# Fitting a nanobody to the helices of an Xre-like antitoxin domain

How do you cover a greasy patch that is ringed with charges? The site on this antitoxin Xre-like helix-turn-helix domain-containing protein from Pseudomonas aeruginosa sets valines, leucines and alanines beside arginines, a lysine and several acids. A binder has to bury the hydrocarbon while leaving the charged groups in reach of water or a polar partner.

The target sequence: MSALIKERPSADAVLAKAVLAAREQLGLTQLELAGIVGVDRSAISRWKTQGLRVDSKTGELALLLVRVYRALYALFGGPDQCLDRRQQLHFVG

The starting nanobody: QVQLQESGGGLVQAGGSLRLSCAASGSADFWDLTTWYRQAPGKQREWVATMLLGFFKQYASSVEGRFTLSRDNAKNTVYLQMNSLKPEDTAVYYCNLYFAGKSYWGQGTQVTVSS

In silico complex, binder last:
């Protein structure tokens, strides 16, 4: 595998970035996130470099978490009202 | 069943622009991941860009700043706006949708960028 291929993020890398952003916006610790998706905390640290497989049990739970986050965002009127208005989301909708 | 149709490809001069469309039939309001790939003759298919749930977007370094993803929910369509096109962008562009645990592919649309 060439270095060029390793430098191009995949859908797995995008999922990893999205779930970590959702964790931050929801105010979850890494331990809490690990419990939700059924991994240990060290697995979460590895997602930043290795991605998170979309077609895995963990990937499906992570996608569900991001979907829940998006639903809460829509329900409470956008970034300024999610997480008690102390954090601002920078997702593009 | 979900079916994808890419469109918007064509021949364009270097420096020009094209907008690719990926339209889904029969799909729900909840798109999980939409990904564009491209494949030039004799080369491996490469990742171009991904949009998660219609809003979280990432791009390959070779296209960042030049290509932009967007979504029109009313038309159930994802767009790839391609600006400042280079001959190196010449490829067949494929749309992939991951939805409800399944992956769907379109047939591809040809983009040719001449010098």
């Amino acid at each position: 595998m060439s270095a060029l291929i390793k430098e191009r993020p995949s859908a797995d890398a995008v999922l990893a970035k999205a779930v970590l952003a959702a964790r931050e916006q929801l105010g979850l610790t890494q331990l809490e996130l690990a419990g939700i998706v059924g991994v240990d905390r060290s697995a979460i640290s590895r997602w930043k470099t290795q991605g998170l497989r979309v077609d895995s049990k963990t990937g499906e739970l992570a996608l569900l978490l991001v979907r829940v986050y998006r639903a809460l965002y829509a329900l409470f009127g956008g970034p300024d009202q999610c997480l008690d208005r102390r954090q601002q989301l920078h997702f593009v909708g | 069943q979900v079916q994808l149709q890419e469109s918007g490809g064509g021949l364009v001069q270097a420096g020009g622009s094209l907008r690719l469309s990926c339209a889904a039939s029969g799909s729900a309001d909840f798109w999980d991941l939409t990904t564009w790939y491209r494949q030039a003759p004799g080369k491996q298919r490469e990742w171009v860009a991904t949009m998660l749930l219609g809003f979280f977007k990432q791009y390959a370094s070779s296209v960042e700043g030049r290509f932009t993803l967007s979504r029109d929910n009313a038309k159930n369509t994802v767009y790839l706006q391609m600006n400042s096109l280079k001959p190196e962008d010449t490829a067949v562009y494929y749309c992939n949708l991951y939805f409800a645990g399944k992956s769907y592919w379109g047939q591809g649309t040809q983009v040719t960028v001449s010098s």

Nothing here is measured in a lab: both the structures and the outcomes are computer predictions. Numbering runs sequentially along each chain, with no antibody scheme. Each candidate edits the baseline, the best design so far. Residues belong to the nanobody unless marked as the target's.

## CDR2 and its neighbours

We begin with L52I, in CDR2, where Leu52 nestles among target Leu15, Ala18, Leu63 and Val66. The edit is predicted to strengthen binding, and this candidate becomes the baseline. Ile52 sits against target Val14 and Leu15, and the nanobody shifts. Framework Trp47 reaches target Val14 and CDR3's Tyr98 reaches target Glu60, while Leu33 leaves target Ala11 and Gln58 loses a hydrogen bond to target Lys17. Isoleucine branches closer to the backbone, which may seat the loop better.

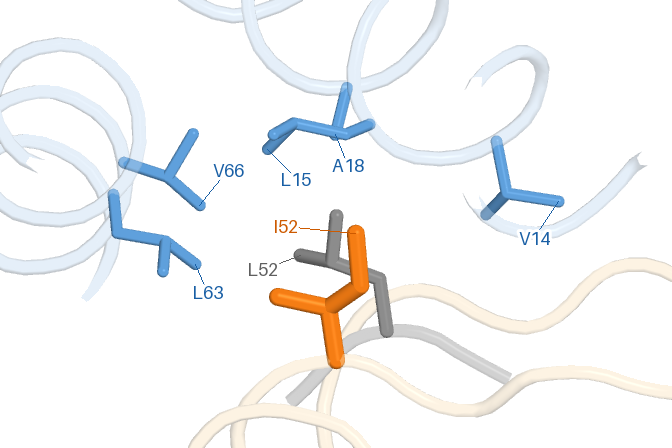
L52I beside target Val14, Leu15, Ala18, Leu63 and Val66, with the old side chain gray, the new one orange and the target blue. Dashes in these pictures mark polar contacts in a single prediction; only those that persist from model to model count as bonds in the text.

D32I/F55M replaces CDR1's Asp32, which forms a salt bridge with target Arg67, and CDR2's Phe55, which lies against target Tyr69, Arg70 and Phe91. The pair scores far below the baseline, and no reliable binding mode emerges. Losing the charge, the ring or both could be responsible.

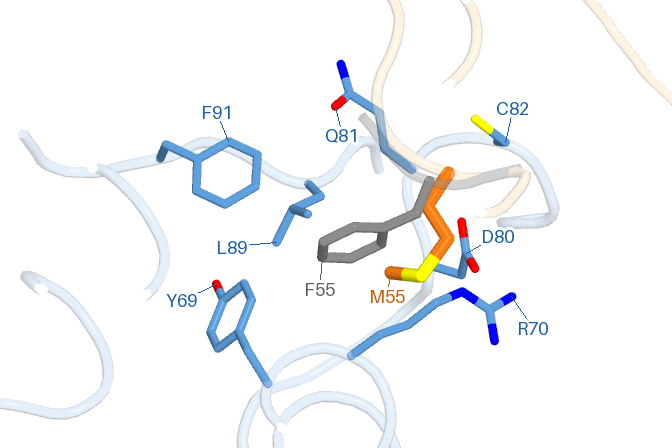
F55M, overlaid on the baseline pose, near target Tyr69, Arg70 and Phe91.

F55K/F56Y changes that same ring and its neighbour Phe56, which covers target Val14, Lys17, Ala18 and Phe91. This is expected to reduce affinity sharply, and the nanobody's placement becomes uncertain. A lysine beside target Arg70 could be repelled, though the two edits cannot be separated.

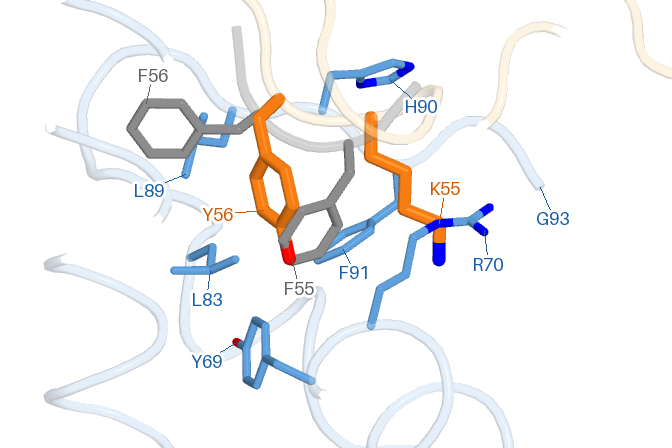
F55K/F56Y with target Tyr69, Arg70 and Phe91.

F56Y/Y98S pairs the added hydroxyl with an edit to Tyr98, which rests on target Val54, Asp55 and Leu63 and hydrogen-bonds to target Glu60. The candidate is predicted to bind more weakly. Ser98 only grazes target Val54, the pose moves, and positions 55 and 56 both lose target Phe91. Serine is probably too small to replace the ring, although Tyr56 may share the blame.

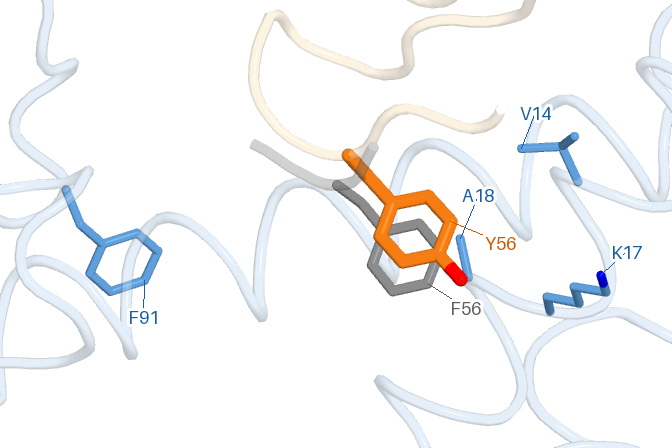
F56Y with target Val14, Lys17, Ala18 and Phe91.

In G54L/F56Y, the partner edit falls on CDR2's Gly54, which has no lasting contact with the target. Together they are predicted to be deleterious. Leu54 finds nothing steady to touch, and Tyr56 keeps target Val14, Lys17 and Ala18 but again misses Phe91. The leucine may cost backbone freedom for no return, or the hydroxyl may fit poorly.

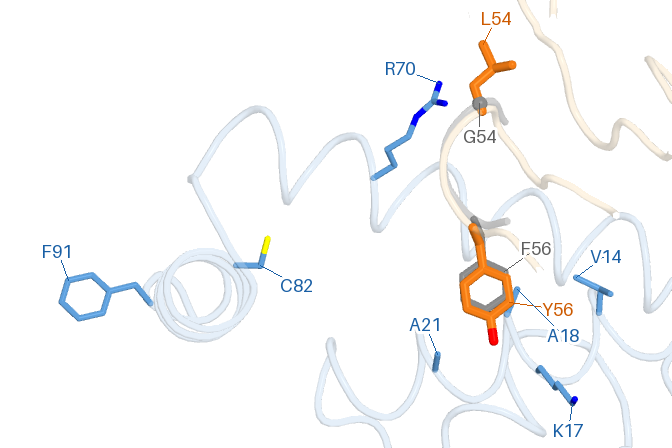
G54L/F56Y with target Val14, Lys17, Ala18, Arg70 and Phe91.

T50R/G54N edits the glycine along with CDR2's Thr50, which touches target Val14. Predicted binding weakens greatly, leaving no dependable pose. A long, charged arginine is plausibly hard to fit against a valine, but the asparagine's share is unknown.

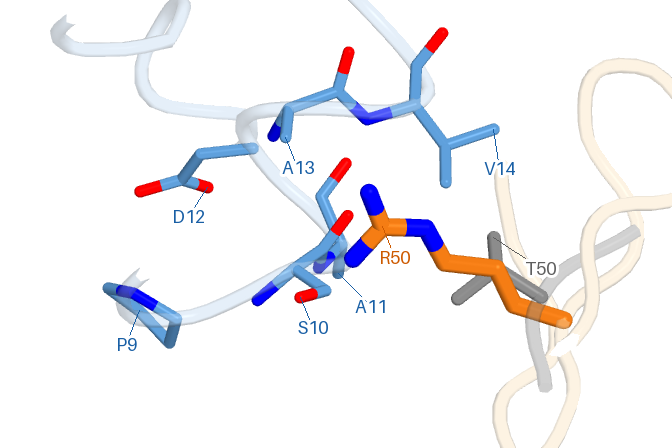
T50R, overlaid on the baseline pose, near target Ser10, Ala11 and Val14.

## The charged rim and the hydrophobic centre

D32F changes only the aspartate that pairs with target Arg67. This single edit is expected to reduce affinity severely, and the complex has no convincing arrangement. Together with the earlier isoleucine, it suggests that a bulky hydrophobe is a poor substitute for a small acid at this rim.

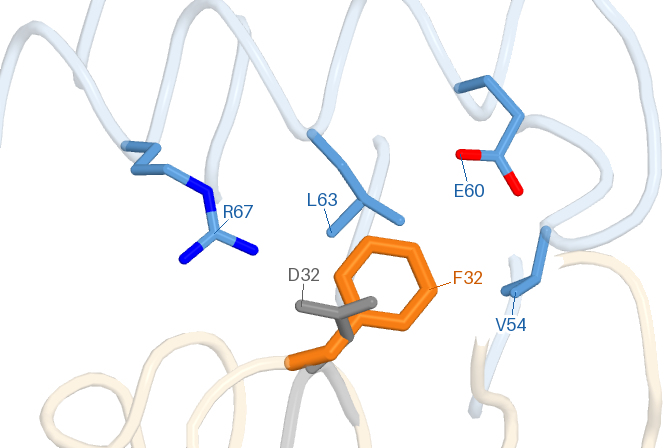
D32F, overlaid on the baseline pose, among target Val54, Glu60, Leu63 and Arg67.

I52M/F55E alters Ile52, on target Val14 and Leu15, and Phe55, on target Tyr69, Arg70 and Phe91. It scores far below the baseline, without a trustworthy pose. Glutamate could in principle pair with the arginine, but both edits swap a shaped hydrophobic surface for a flexible chain, which may cost more.

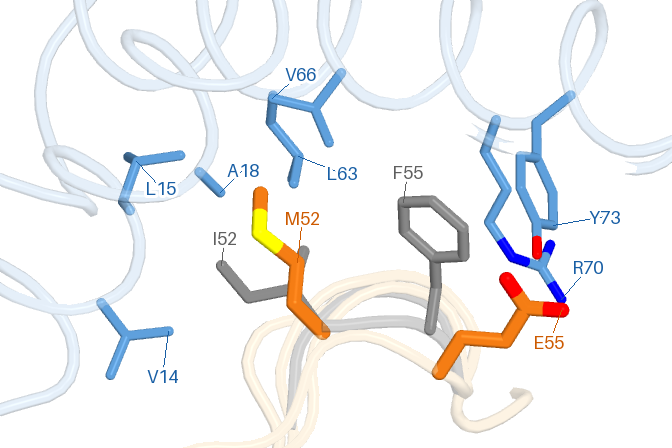
I52M/F55E with target Val14, Leu15, Val66, Arg70 and Tyr73.

T50D/G101S revisits the threonine on target Val14 and edits CDR3's Gly101, which just brushes target Glu60. The combination is predicted to be strongly deleterious, and its docking is unresolved. Position 50 may dislike burying a charge of either sign, though both tests also replace a glycine.

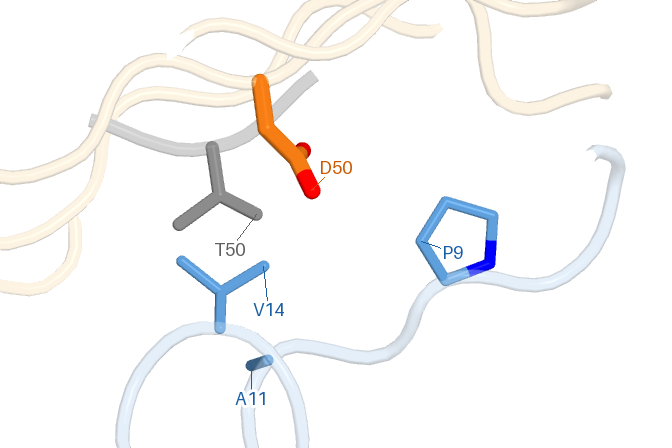
T50D beside target Pro9, Ala11 and Val14.

## Around target Arg70

L53A/G54Y edits the tip of CDR2. Leu53 leans on target Val66 and Arg67 and makes a backbone hydrogen bond to target Arg70, while Gly54 has no steady partner. This candidate is predicted to bind more tightly, and both edits enter the baseline. Ala53 gives up target Val66 but keeps the other two contacts, and Tyr54 lies against target Arg70. In CDR1, Phe30 gains target Arg67, and Asp32 and Leu33 gain target Leu63. Aromatic faces suit arginine's flat, charged end, and the smaller alanine may let CDR1 draw closer.

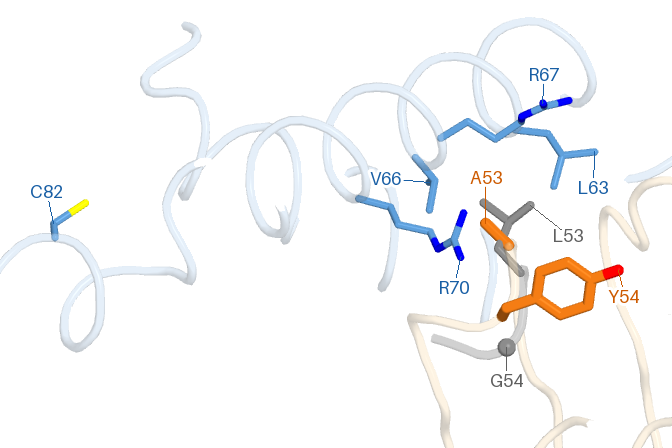
L53A/G54Y with target Leu63, Val66, Arg67 and Arg70.

## The patch at target Val54 and Leu63

I52Q/Y98I changes Ile52, now on target Val14, Leu15 and Val66, and Tyr98, on target Val54, Asp55 and Leu63. A large loss of affinity is expected, and no clear pose remains. Burying a polar amide and removing a broad ring are both plausible causes.

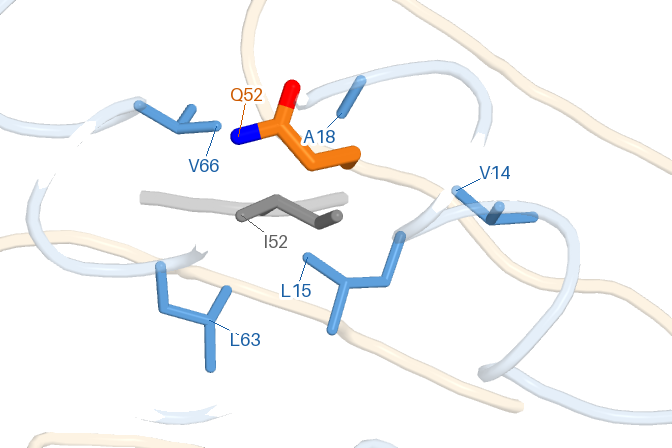
I52Q among target Val14, Leu15, Ala18, Leu63 and Val66.

L33V/S103Y shortens Leu33, which touches target Val54 and Leu63, and enlarges CDR3's Ser103, which makes no persistent contact. The pair is expected to enhance affinity and is carried forward. Val33 keeps both partners, while Tyr103 reaches target Val54 and Asp55. Thr50 also gains target Ala11, and Ala53 lets go of target Arg67. The new ring probably helps by widening the interface.

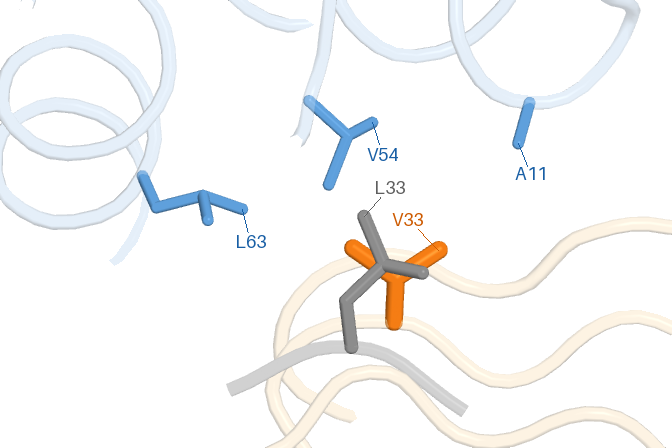
L33V with target Ala11, Val54 and Leu63.

Y103N changes just that ring on target Val54 and Asp55. It is predicted to weaken binding. Asn103 scarcely reaches the aspartate and loses the valine, supporting the idea that the tyrosine contributes in its own right.

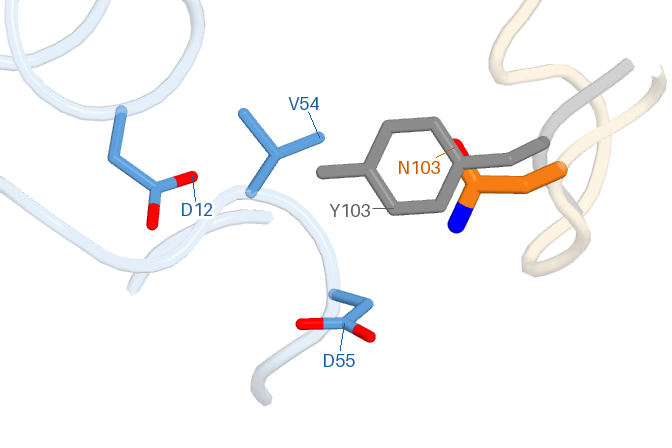
Y103N near target Asp12, Val54 and Asp55.

F56L/Y98M replaces Phe56, on target Val14, Lys17 and Ala18, and Tyr98, which spans target Val54, Asp55 and Leu63 and hydrogen-bonds to target Glu60. The result scores far below the baseline, with no credible placement. Both replacements are hydrophobic, so greasiness alone seems insufficient at one or both positions.

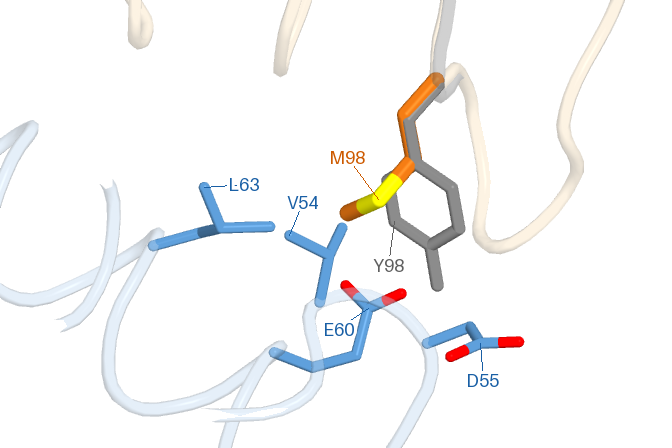
Y98M, overlaid on the baseline pose, with target Val54, Asp55, Glu60 and Leu63.

F56M/Y98N exchanges the same two rings for a flexible chain and a small amide. Binding is predicted to be much weaker, and the pose is again undetermined. Asparagine can form hydrogen bonds, but probably cannot match tyrosine's reach. Neither edit can be blamed individually.

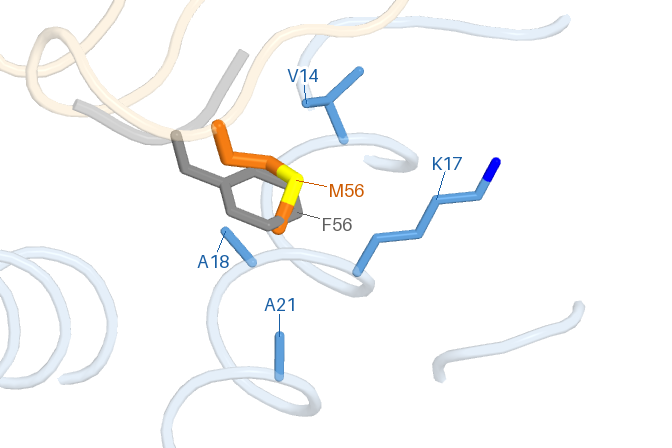
F56M with target Val14, Lys17, Ala18 and Ala21.

## The edges at target Arg70, Arg67 and Lys17

Y54V puts a small branched side chain where the ring meets target Arg70. The edit is predicted to be deleterious. Val54 in the nanobody hardly touches the arginine. Asp32 regains a salt bridge with target Arg67, and framework Arg71 no longer sits near the like charge of target Arg70, but these apparently do not make up for the lost ring.

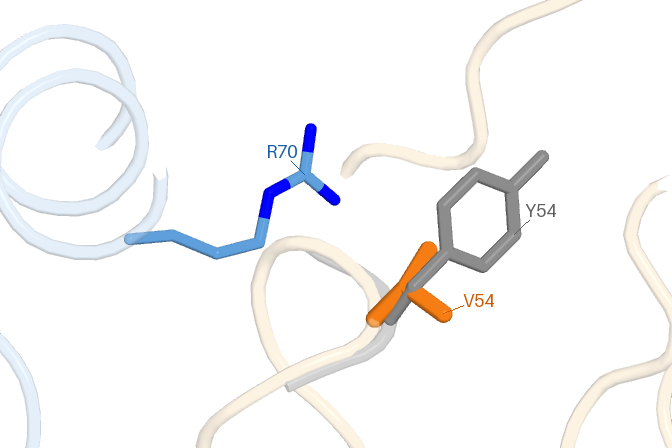
Y54V beside target Arg70.

F30E/Q58G changes Phe30, against target Arg67, and CDR2's Gln58, which touches target Val14 and hydrogen-bonds to target Lys17. It is predicted to be about neutral, so the baseline stays. The pose shifts, and target Arg67 gains salt bridges from Glu30 and Asp32 and backbone hydrogen bonds from Glu30 and Trp31. Meanwhile Gly58 only skims target Val14 and Phe91, and Tyr103 leaves target Val54. Gains on one edge may cancel losses elsewhere.

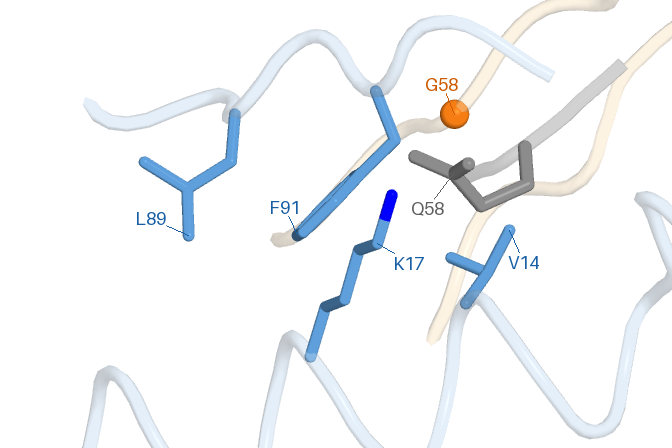
Q58G with target Val14, Lys17, Leu89 and Phe91.

T35S/F56Y trims CDR1's Thr35, in marginal contact with target Ala11, and adds a hydroxyl to the ring on target Val14, Lys17 and Ala18. The candidate is predicted to bind more weakly. Both new residues keep the old partners, and Arg71 no longer lies close to target Arg70, so the contacts do not explain the drop. Every candidate with Tyr56 scores below its baseline, though none tests it alone.

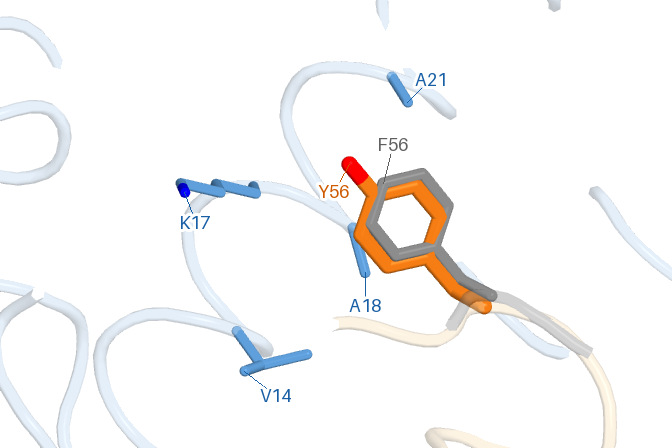
F56Y with target Val14, Lys17, Ala18 and Ala21.

## What this target wants

The best design carries L33V/L52I/L53A/G54Y/S103Y. It has a confidently modelled interface and is predicted to bind far more tightly than the starting nanobody.

Its sequence: QVQLQESGGGLVQAGGSLRLSCAASGSADFWDVTTWYRQAPGKQREWVATMIAYFFKQYASSVEGRFTLSRDNAKNTVYLQMNSLKPEDTAVYYCNLYFAGKYYWGQGTQVTVSS

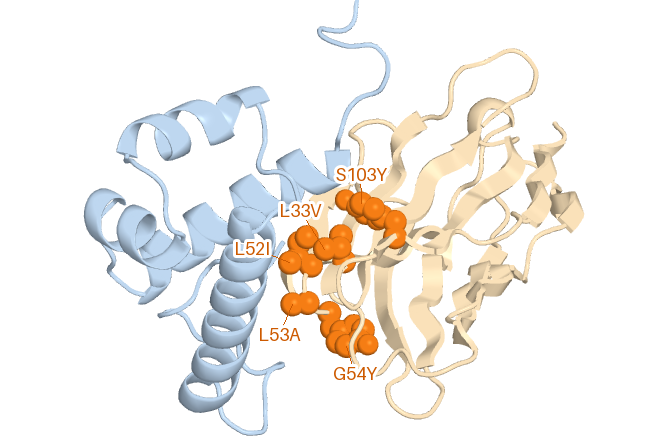
The final complex, with the target pale blue, the nanobody pale orange and side chains that differ from the start as orange spheres.

The predictions favor a compact hydrophobic centre surrounded by aromatic rings. Ile52 fits among target Val14, Leu15, Ala18 and Val66, flanked by small, uncharged Thr50 and Ala53, while Val33 covers target Val54 and Leu63. Tyr54 and Phe55 meet target Arg70, and Phe56 lies over target Val14, Lys17 and Ala18. In CDR3, Tyr98 and Tyr103 cover target Val54 and Asp55, with Tyr98 also hydrogen-bonding to target Glu60.

Single edits give the clearest guidance: they favor isoleucine over leucine at 52, tyrosine over valine at 54, tyrosine over asparagine at 103, and aspartate over phenylalanine at 32. Paired edits argue less firmly against charge at 50, glutamine or methionine at 52, and any replacement tried at 55, 56 or 98. Extra salt bridges to target Arg67 bring no predicted gain when contacts elsewhere are given up.